# Substitutions in a minibinder for a RiboL-PSP-HEPN protein

The starting design was a helical minibinder of 67 residues, set against a RiboL-PSP-HEPN domain-containing protein from Eubacteriales. All structures and outcomes here were computed, not measured.

Target, possibly a single domain: MEKASTLEGFEKALFSLDSKLSGVINTKLEIRAIGGFAMMYYGIRNKGYTIDIDSLTYKFDLIVSKLIEEVGEELGLEDDWLNTDCAMLEGFMNELAQEITWRDSKYVFKNIDLKVPDILGLIRSKAKAIHDGGLVPRSTDKKDLIDLLRNMEVNSIEEINSNEELKFIKSKYDRCYKYLCDIECW

Starting binder: MTFDERLRELRANAGTNPRQRRYYEALRAALDEAREIFEWIAARAILPLTAEELGRMVHRQLRKRAL

The binder rested on its third and fourth helices and the loop between them. Its Ile46, Leu49 and Met57 gathered around target Met88, while its Arg60, Arg63 and Lys64 faced acidic side chains. At one edge, binder Ile37 lay against target Leu135; at the tail, binder Leu67 met target Tyr49, Thr50 and Ile51. Each trial altered the best design so far, called the parent.

Trial 1. For p.Leu47Arg, in the loop after helix 3, the predicted consequence for binding was a gain. Leucine had made no steady contact, and arginine only grazed target Met88. Nearby, binder Ile46 picked up target Leu89 and binder Glu53 picked up Met88, although other contacts lapsed. The loop may have settled more snugly. This variant became the parent.

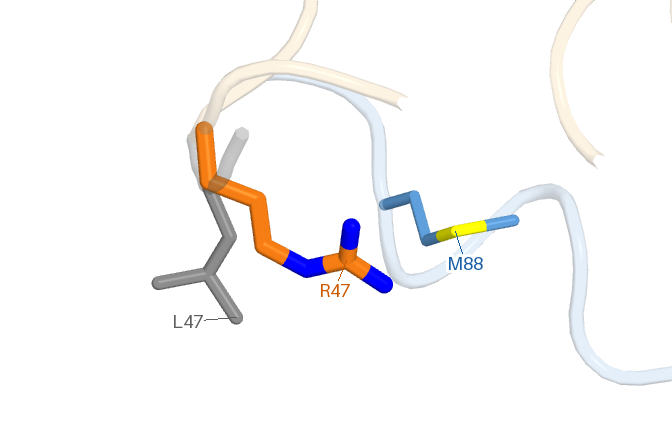
The p.Leu47Arg substitution beside target Met88, with the old side chain gray, the new one orange and target residues blue. Only one of the repeated predictions is pictured each time, with dashes for its possible hydrogen bonds; the text follows the consensus of the predictions, so the two can differ.

Trial 2. In helix 2, p.Arg19Lys left the modelled binder about as sticky as before. Neither side chain held a steady contact with the target, and the parent stayed.

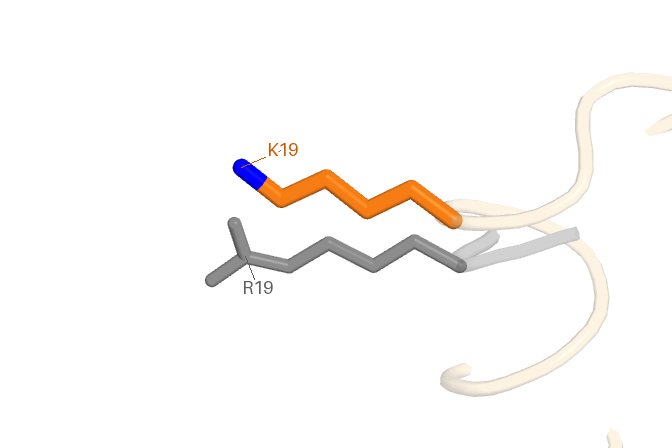
The p.Arg19Lys substitution, with the old binder laid onto the new pose and no target residue close enough to draw.

Trial 3. The short version for p.Arg44Gln in helix 3, together with p.Arg47Gln in the loop: likely worse binding. Gln44 kept the backbone hydrogen bond to target Glu90 and shed a like-charge approach to target Arg175, but Gln47 no longer reached Met88. Binder Ile46 and Glu53 also lost some packing. Neither substitution could be blamed alone, and both were dropped.

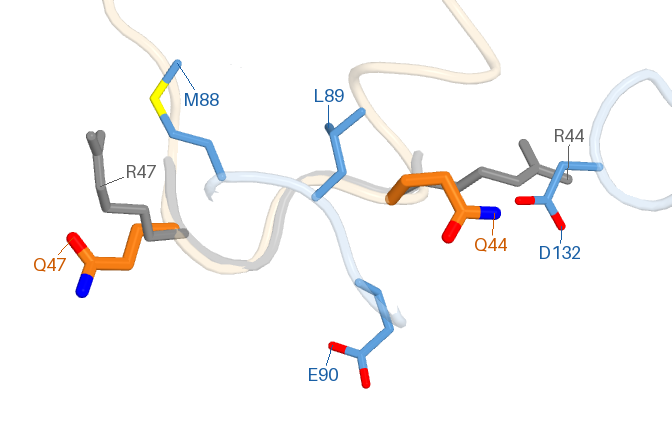
The p.Arg44Gln and p.Arg47Gln substitutions with target Met88, Leu89, Glu90 and Asp132.

Trial 4. With p.Arg56Lys, in helix 4, the model found little difference in binding. Arginine had formed salt bridges to target Asp80 and Asp85, whereas lysine just brushed Asp80. Keeping a positive charge near those acids may have been enough. The parent was retained.

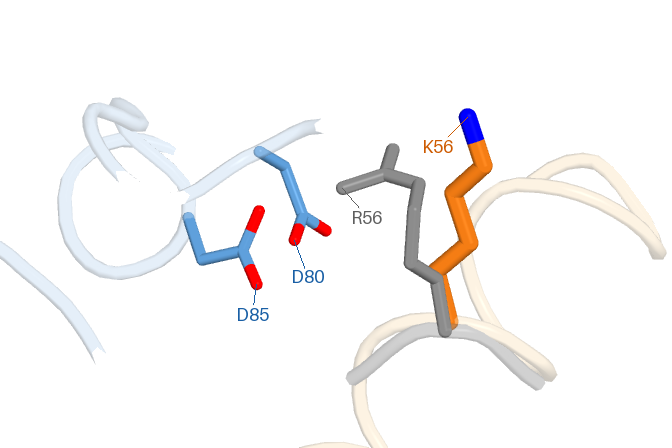
The p.Arg56Lys substitution with target Asp80 and Asp85.

Trial 5. In helix 3, p.Leu31Arg made the binder much stickier in the prediction. Neither residue touched the target steadily, yet new salt bridges appeared on helix 2: binder Arg19 to target Glu69 and Asp79, and binder Arg22 to Asp79. Binder Trp40 lost target Leu89. The effect was presumably indirect, perhaps a shift in how the helices sat. This became the parent.

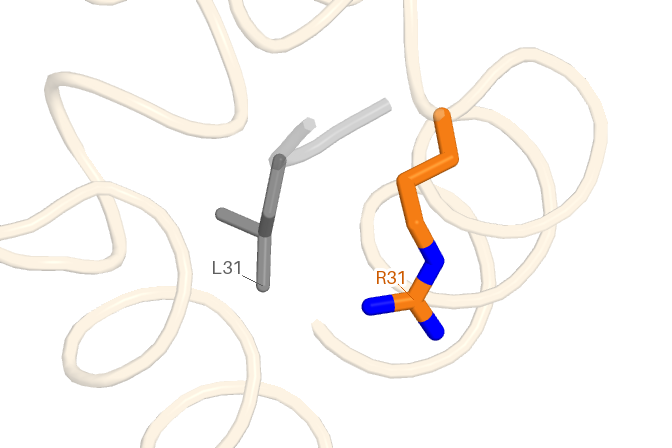
The p.Leu31Arg substitution, with the old binder laid onto the new pose and no target residue close enough to draw.

Trial 6. The verdict on p.Ile37Arg, also in helix 3, was much weaker predicted binding. Isoleucine had rested against target Leu135, a natural hydrophobic pairing, while arginine found no steady partner. The helix 2 salt bridges vanished too, suggesting a disturbance well beyond this position. Ile37 stayed.

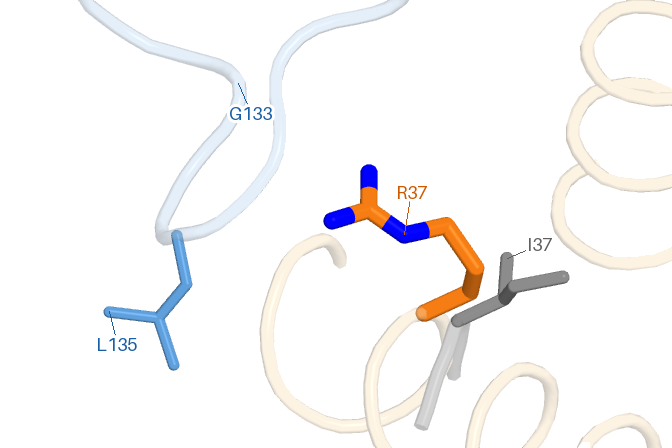
The p.Ile37Arg substitution with target Gly133 and Leu135.

Trial 7. Tried on the current parent, p.Arg19Lys made no real difference to computed binding. Arginine now bridged target Glu69 and Asp79, and lysine kept only Glu69, which apparently sufficed. The parent was unchanged.

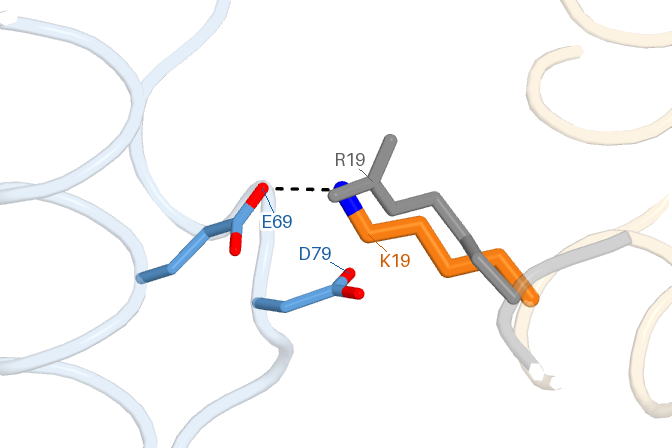
The p.Arg19Lys substitution with target Glu69 and Asp79.

Trial 8. Late in helix 4, p.Arg63Glu left the binder neither more nor less sticky in the model. A salt bridge to target Glu78 became a like-charge encounter, normally unfavorable. New packing on target Ile51 and a bridge from binder Arg56 to target Asp80 may have compensated. The substitution was not kept.

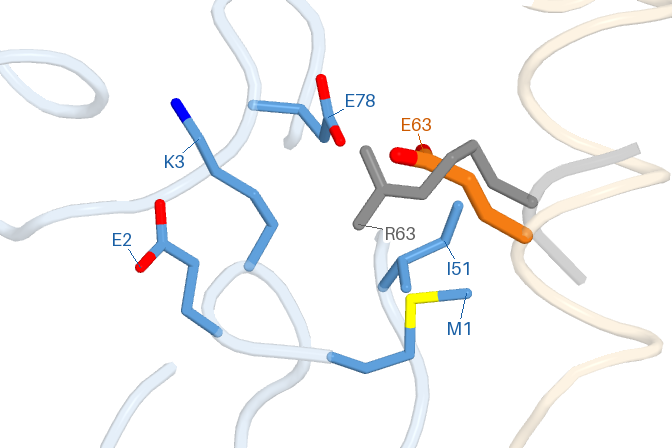
The p.Arg63Glu substitution with target Ile51, Glu78 and the target's first residues.

Trial 9. For p.Arg19His in helix 2, paired with p.Arg47Lys in the loop, the forecast was far worse binding. Neither new residue held a steady contact. The bridges from position 19 to target Glu69 and Asp79 disappeared, as did binder Arg22's bridge and the light touch of position 47 on target Met88. Histidine, shorter and mostly neutral, plausibly suited those acids poorly, but its effect was not isolated. Both were discarded.

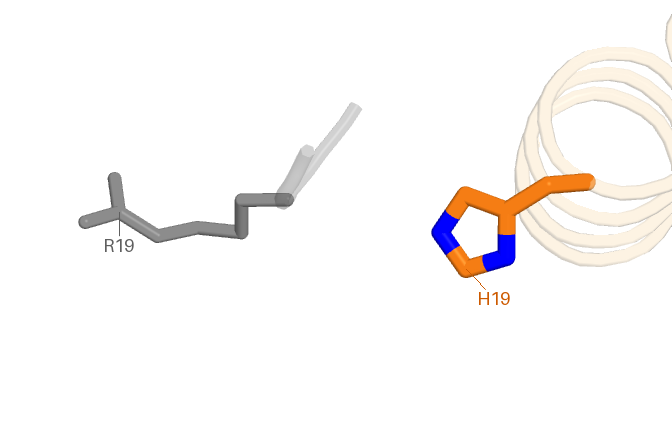
The p.Arg19His substitution, with the old binder laid onto the new pose and no target residue close enough to draw.

Trial 10. Together, p.Trp40His in helix 3 and p.Lys64His in helix 4 brought a predicted gain in binding. Position 40 exchanged packing on target Leu135 for slight contact with Asp132 and Gly133. His64 stayed against target Ile51, replacing lysine's salt bridges to Asp52 and Asp54 with a hydrogen bond to Asp52. Elsewhere, binder Arg22 reached target Glu78, binder Arg44 met Asp132, and binder Arg63 met Ile51. The overall fit may have improved, though the credit could not be divided. Both were carried forward.

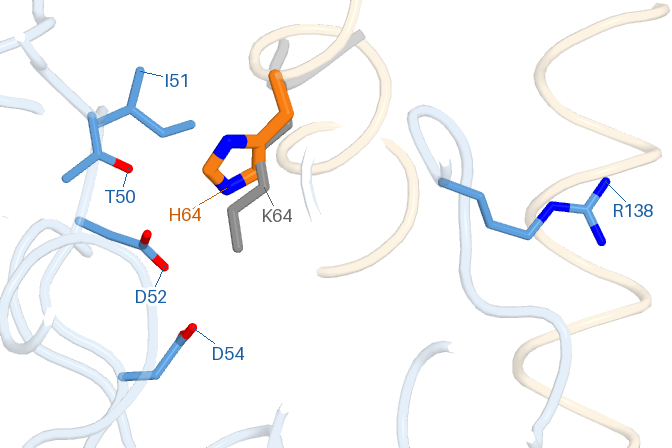
The p.Lys64His substitution with target Thr50, Ile51, Asp52, Asp54 and Arg138.

Trial 11. Back in helix 4, p.Arg56Ile made the modelled binder far less sticky. The salt bridge to target Asp85 gave way to glancing contact with Asp80 and Asp85. Unlike the lysine tried earlier, isoleucine offered these acids no charge, a likely reason for the drop. Arg56 remained.

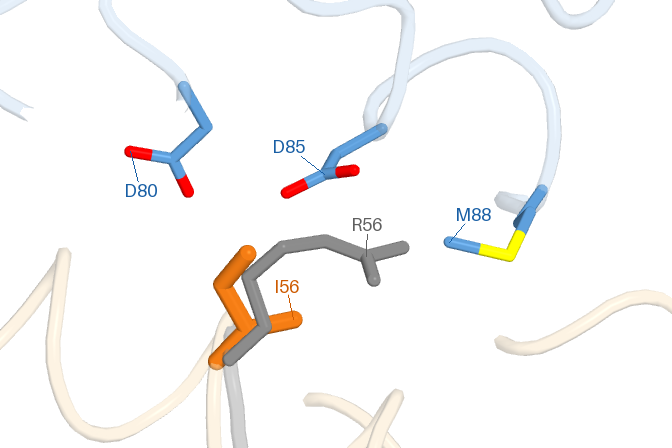
The p.Arg56Ile substitution with target Asp80, Asp85 and Met88.

Trial 12. In brief, p.Thr16Glu meant little expected change in binding. This loop position, just before helix 2, had no steady target contact with either side chain. The parent stood.

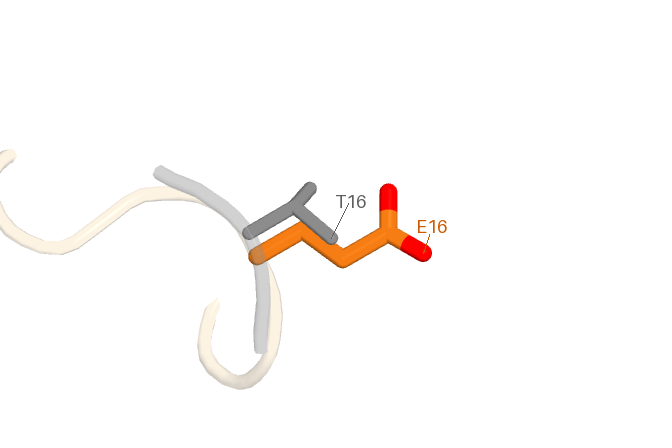
The p.Thr16Glu substitution, with no target residue close enough to draw.

Trial 13. For p.Gln61Glu, in helix 4, the computed effect on binding was negligible. Glutamine had no steady partner in this parent, whereas glutamate formed a salt bridge with target Arg138, and both new binder histidines gained contacts. The contacts did not explain why this brought no benefit. Gln61 was kept.

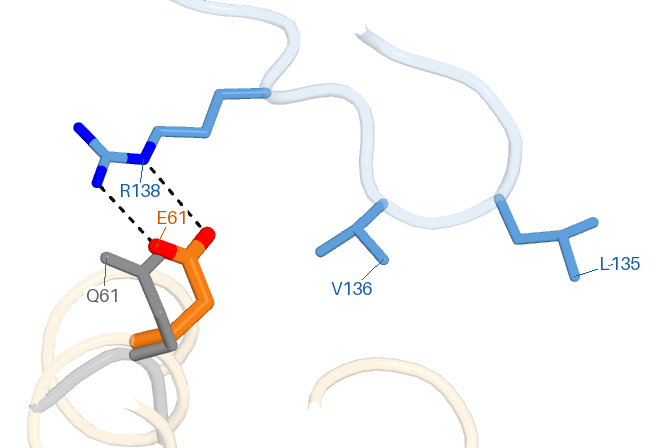
The p.Gln61Glu substitution with target Leu135, Val136 and Arg138.

Trial 14. Early in helix 4, p.Glu53Trp left the binder far less sticky by prediction. Glutamate had lain against target Met88; with tryptophan, the binder could not be placed reliably. The bulky ring may have crowded that region, but no dependable contacts were available to check. The variant was dropped.

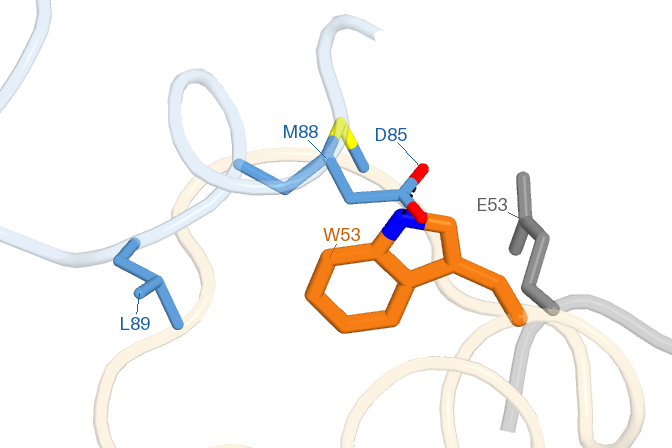
The p.Glu53Trp substitution with target Asp85, Met88 and Leu89.

Trial 15. The summary for p.Arg19Lys on this parent: probably no change in binding. Again lysine held target Glu69 and let go of Asp79, suggesting that the charge mattered more than the extra bridge. Arg19 stayed.

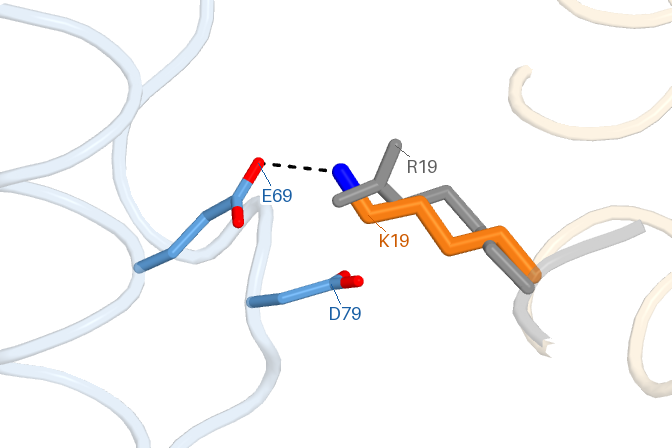
The p.Arg19Lys substitution with target Glu69 and Asp79.

Trial 16. With p.Arg56Gln, the predicted result was a loss of binding. Glutamine gave up the bridge to target Asp85 but packed against Asp80 and hydrogen-bonded to it. Binder Arg22 and Arg63 each lost a contact with target Glu78. The milder decline than with isoleucine suggested that polarity partly made up for the missing charge. The parent was retained.

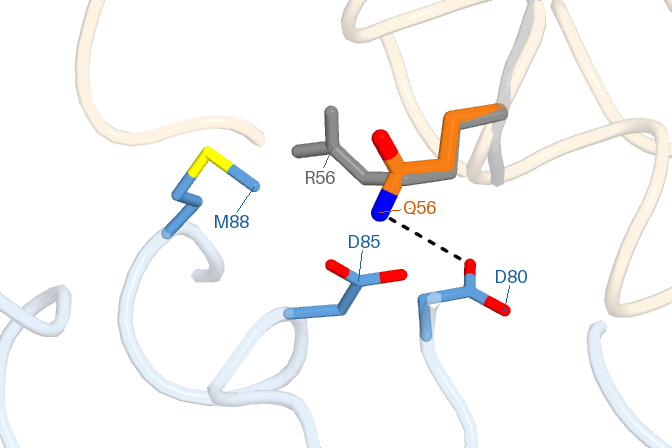
The p.Arg56Gln substitution with target Asp80, Asp85 and Met88.

Trial 17. In the middle of helix 4, p.Arg60Leu sharply reduced the binder's predicted stickiness. Arginine had bridged target Asp52, Asp80 and Asp85 while lying against Ile51 and Asn83. The leucine variant had no trustworthy placement, probably because a short, nonpolar side chain could not satisfy that cluster of acids. Arg60 remained.

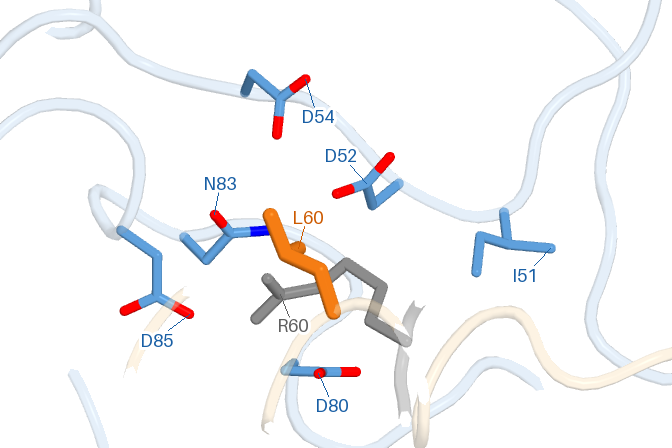
The p.Arg60Leu variant laid onto the parent's pose, with target Ile51, Asp52, Asp54, Asp80, Asn83 and Asp85.

Trial 18. The upshot of p.Arg22Lys, in helix 2, was likely no change in binding. Arginine had bridged target Glu78 and Asp79, and lysine kept Glu78 alone. As at position 19, either positive residue seemed to serve. The parent stayed.

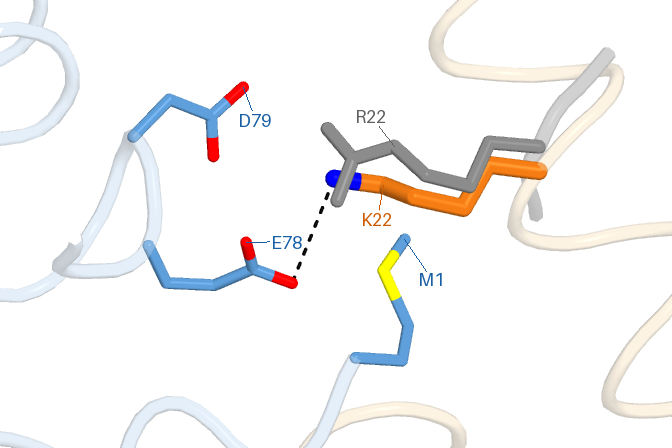
The p.Arg22Lys substitution with target Met1, Glu78 and Asp79.

The best design overall came from trial 10 and carried p.Leu31Arg, p.Trp40His, p.Leu47Arg and p.Lys64His. It was predicted to bind far better than the start, with a confidently modelled interface.

Final binder: MTFDERLRELRANAGTNPRQRRYYEALRAARDEAREIFEHIAARAIRPLTAEELGRMVHRQLRHRAL

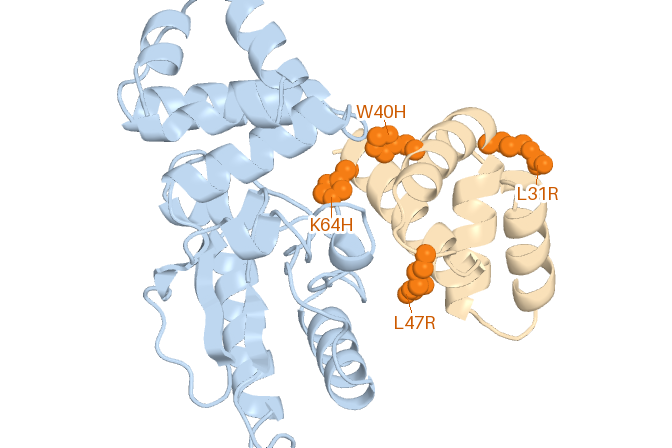
The whole final complex, with the target pale blue, the binder pale orange and side chains that differ from the start as orange spheres.

The predictions favored a binder that brought positive charge to this target's acids: arginine at binder position 60 for Asp52, Asp80 and Asp85, arginine or possibly lysine at 56, and either residue at 19 or 22 for the patch of Glu69, Glu78 and Asp79. Beside these, binder Ile46, Leu49 and Met57 supplied hydrophobic cover for target Met88, and Leu67 for Ile51, though none was varied. The backbones of binder residues 44 and 46 hydrogen-bonded to target Glu90 and Met88. The models also preferred arginine to leucine at binder positions 31 and 47, despite little or no direct contact, and favored histidines at 40 and 64 as a pair.

Binder positions 16, 61 and 63 tolerated glutamate without benefit. The choices to avoid, by these predictions, were uncharged residues at 56, leucine at 60, tryptophan at 53 and arginine at 37, along with the paired replacements tried at 44 and 47 and at 19 and 47.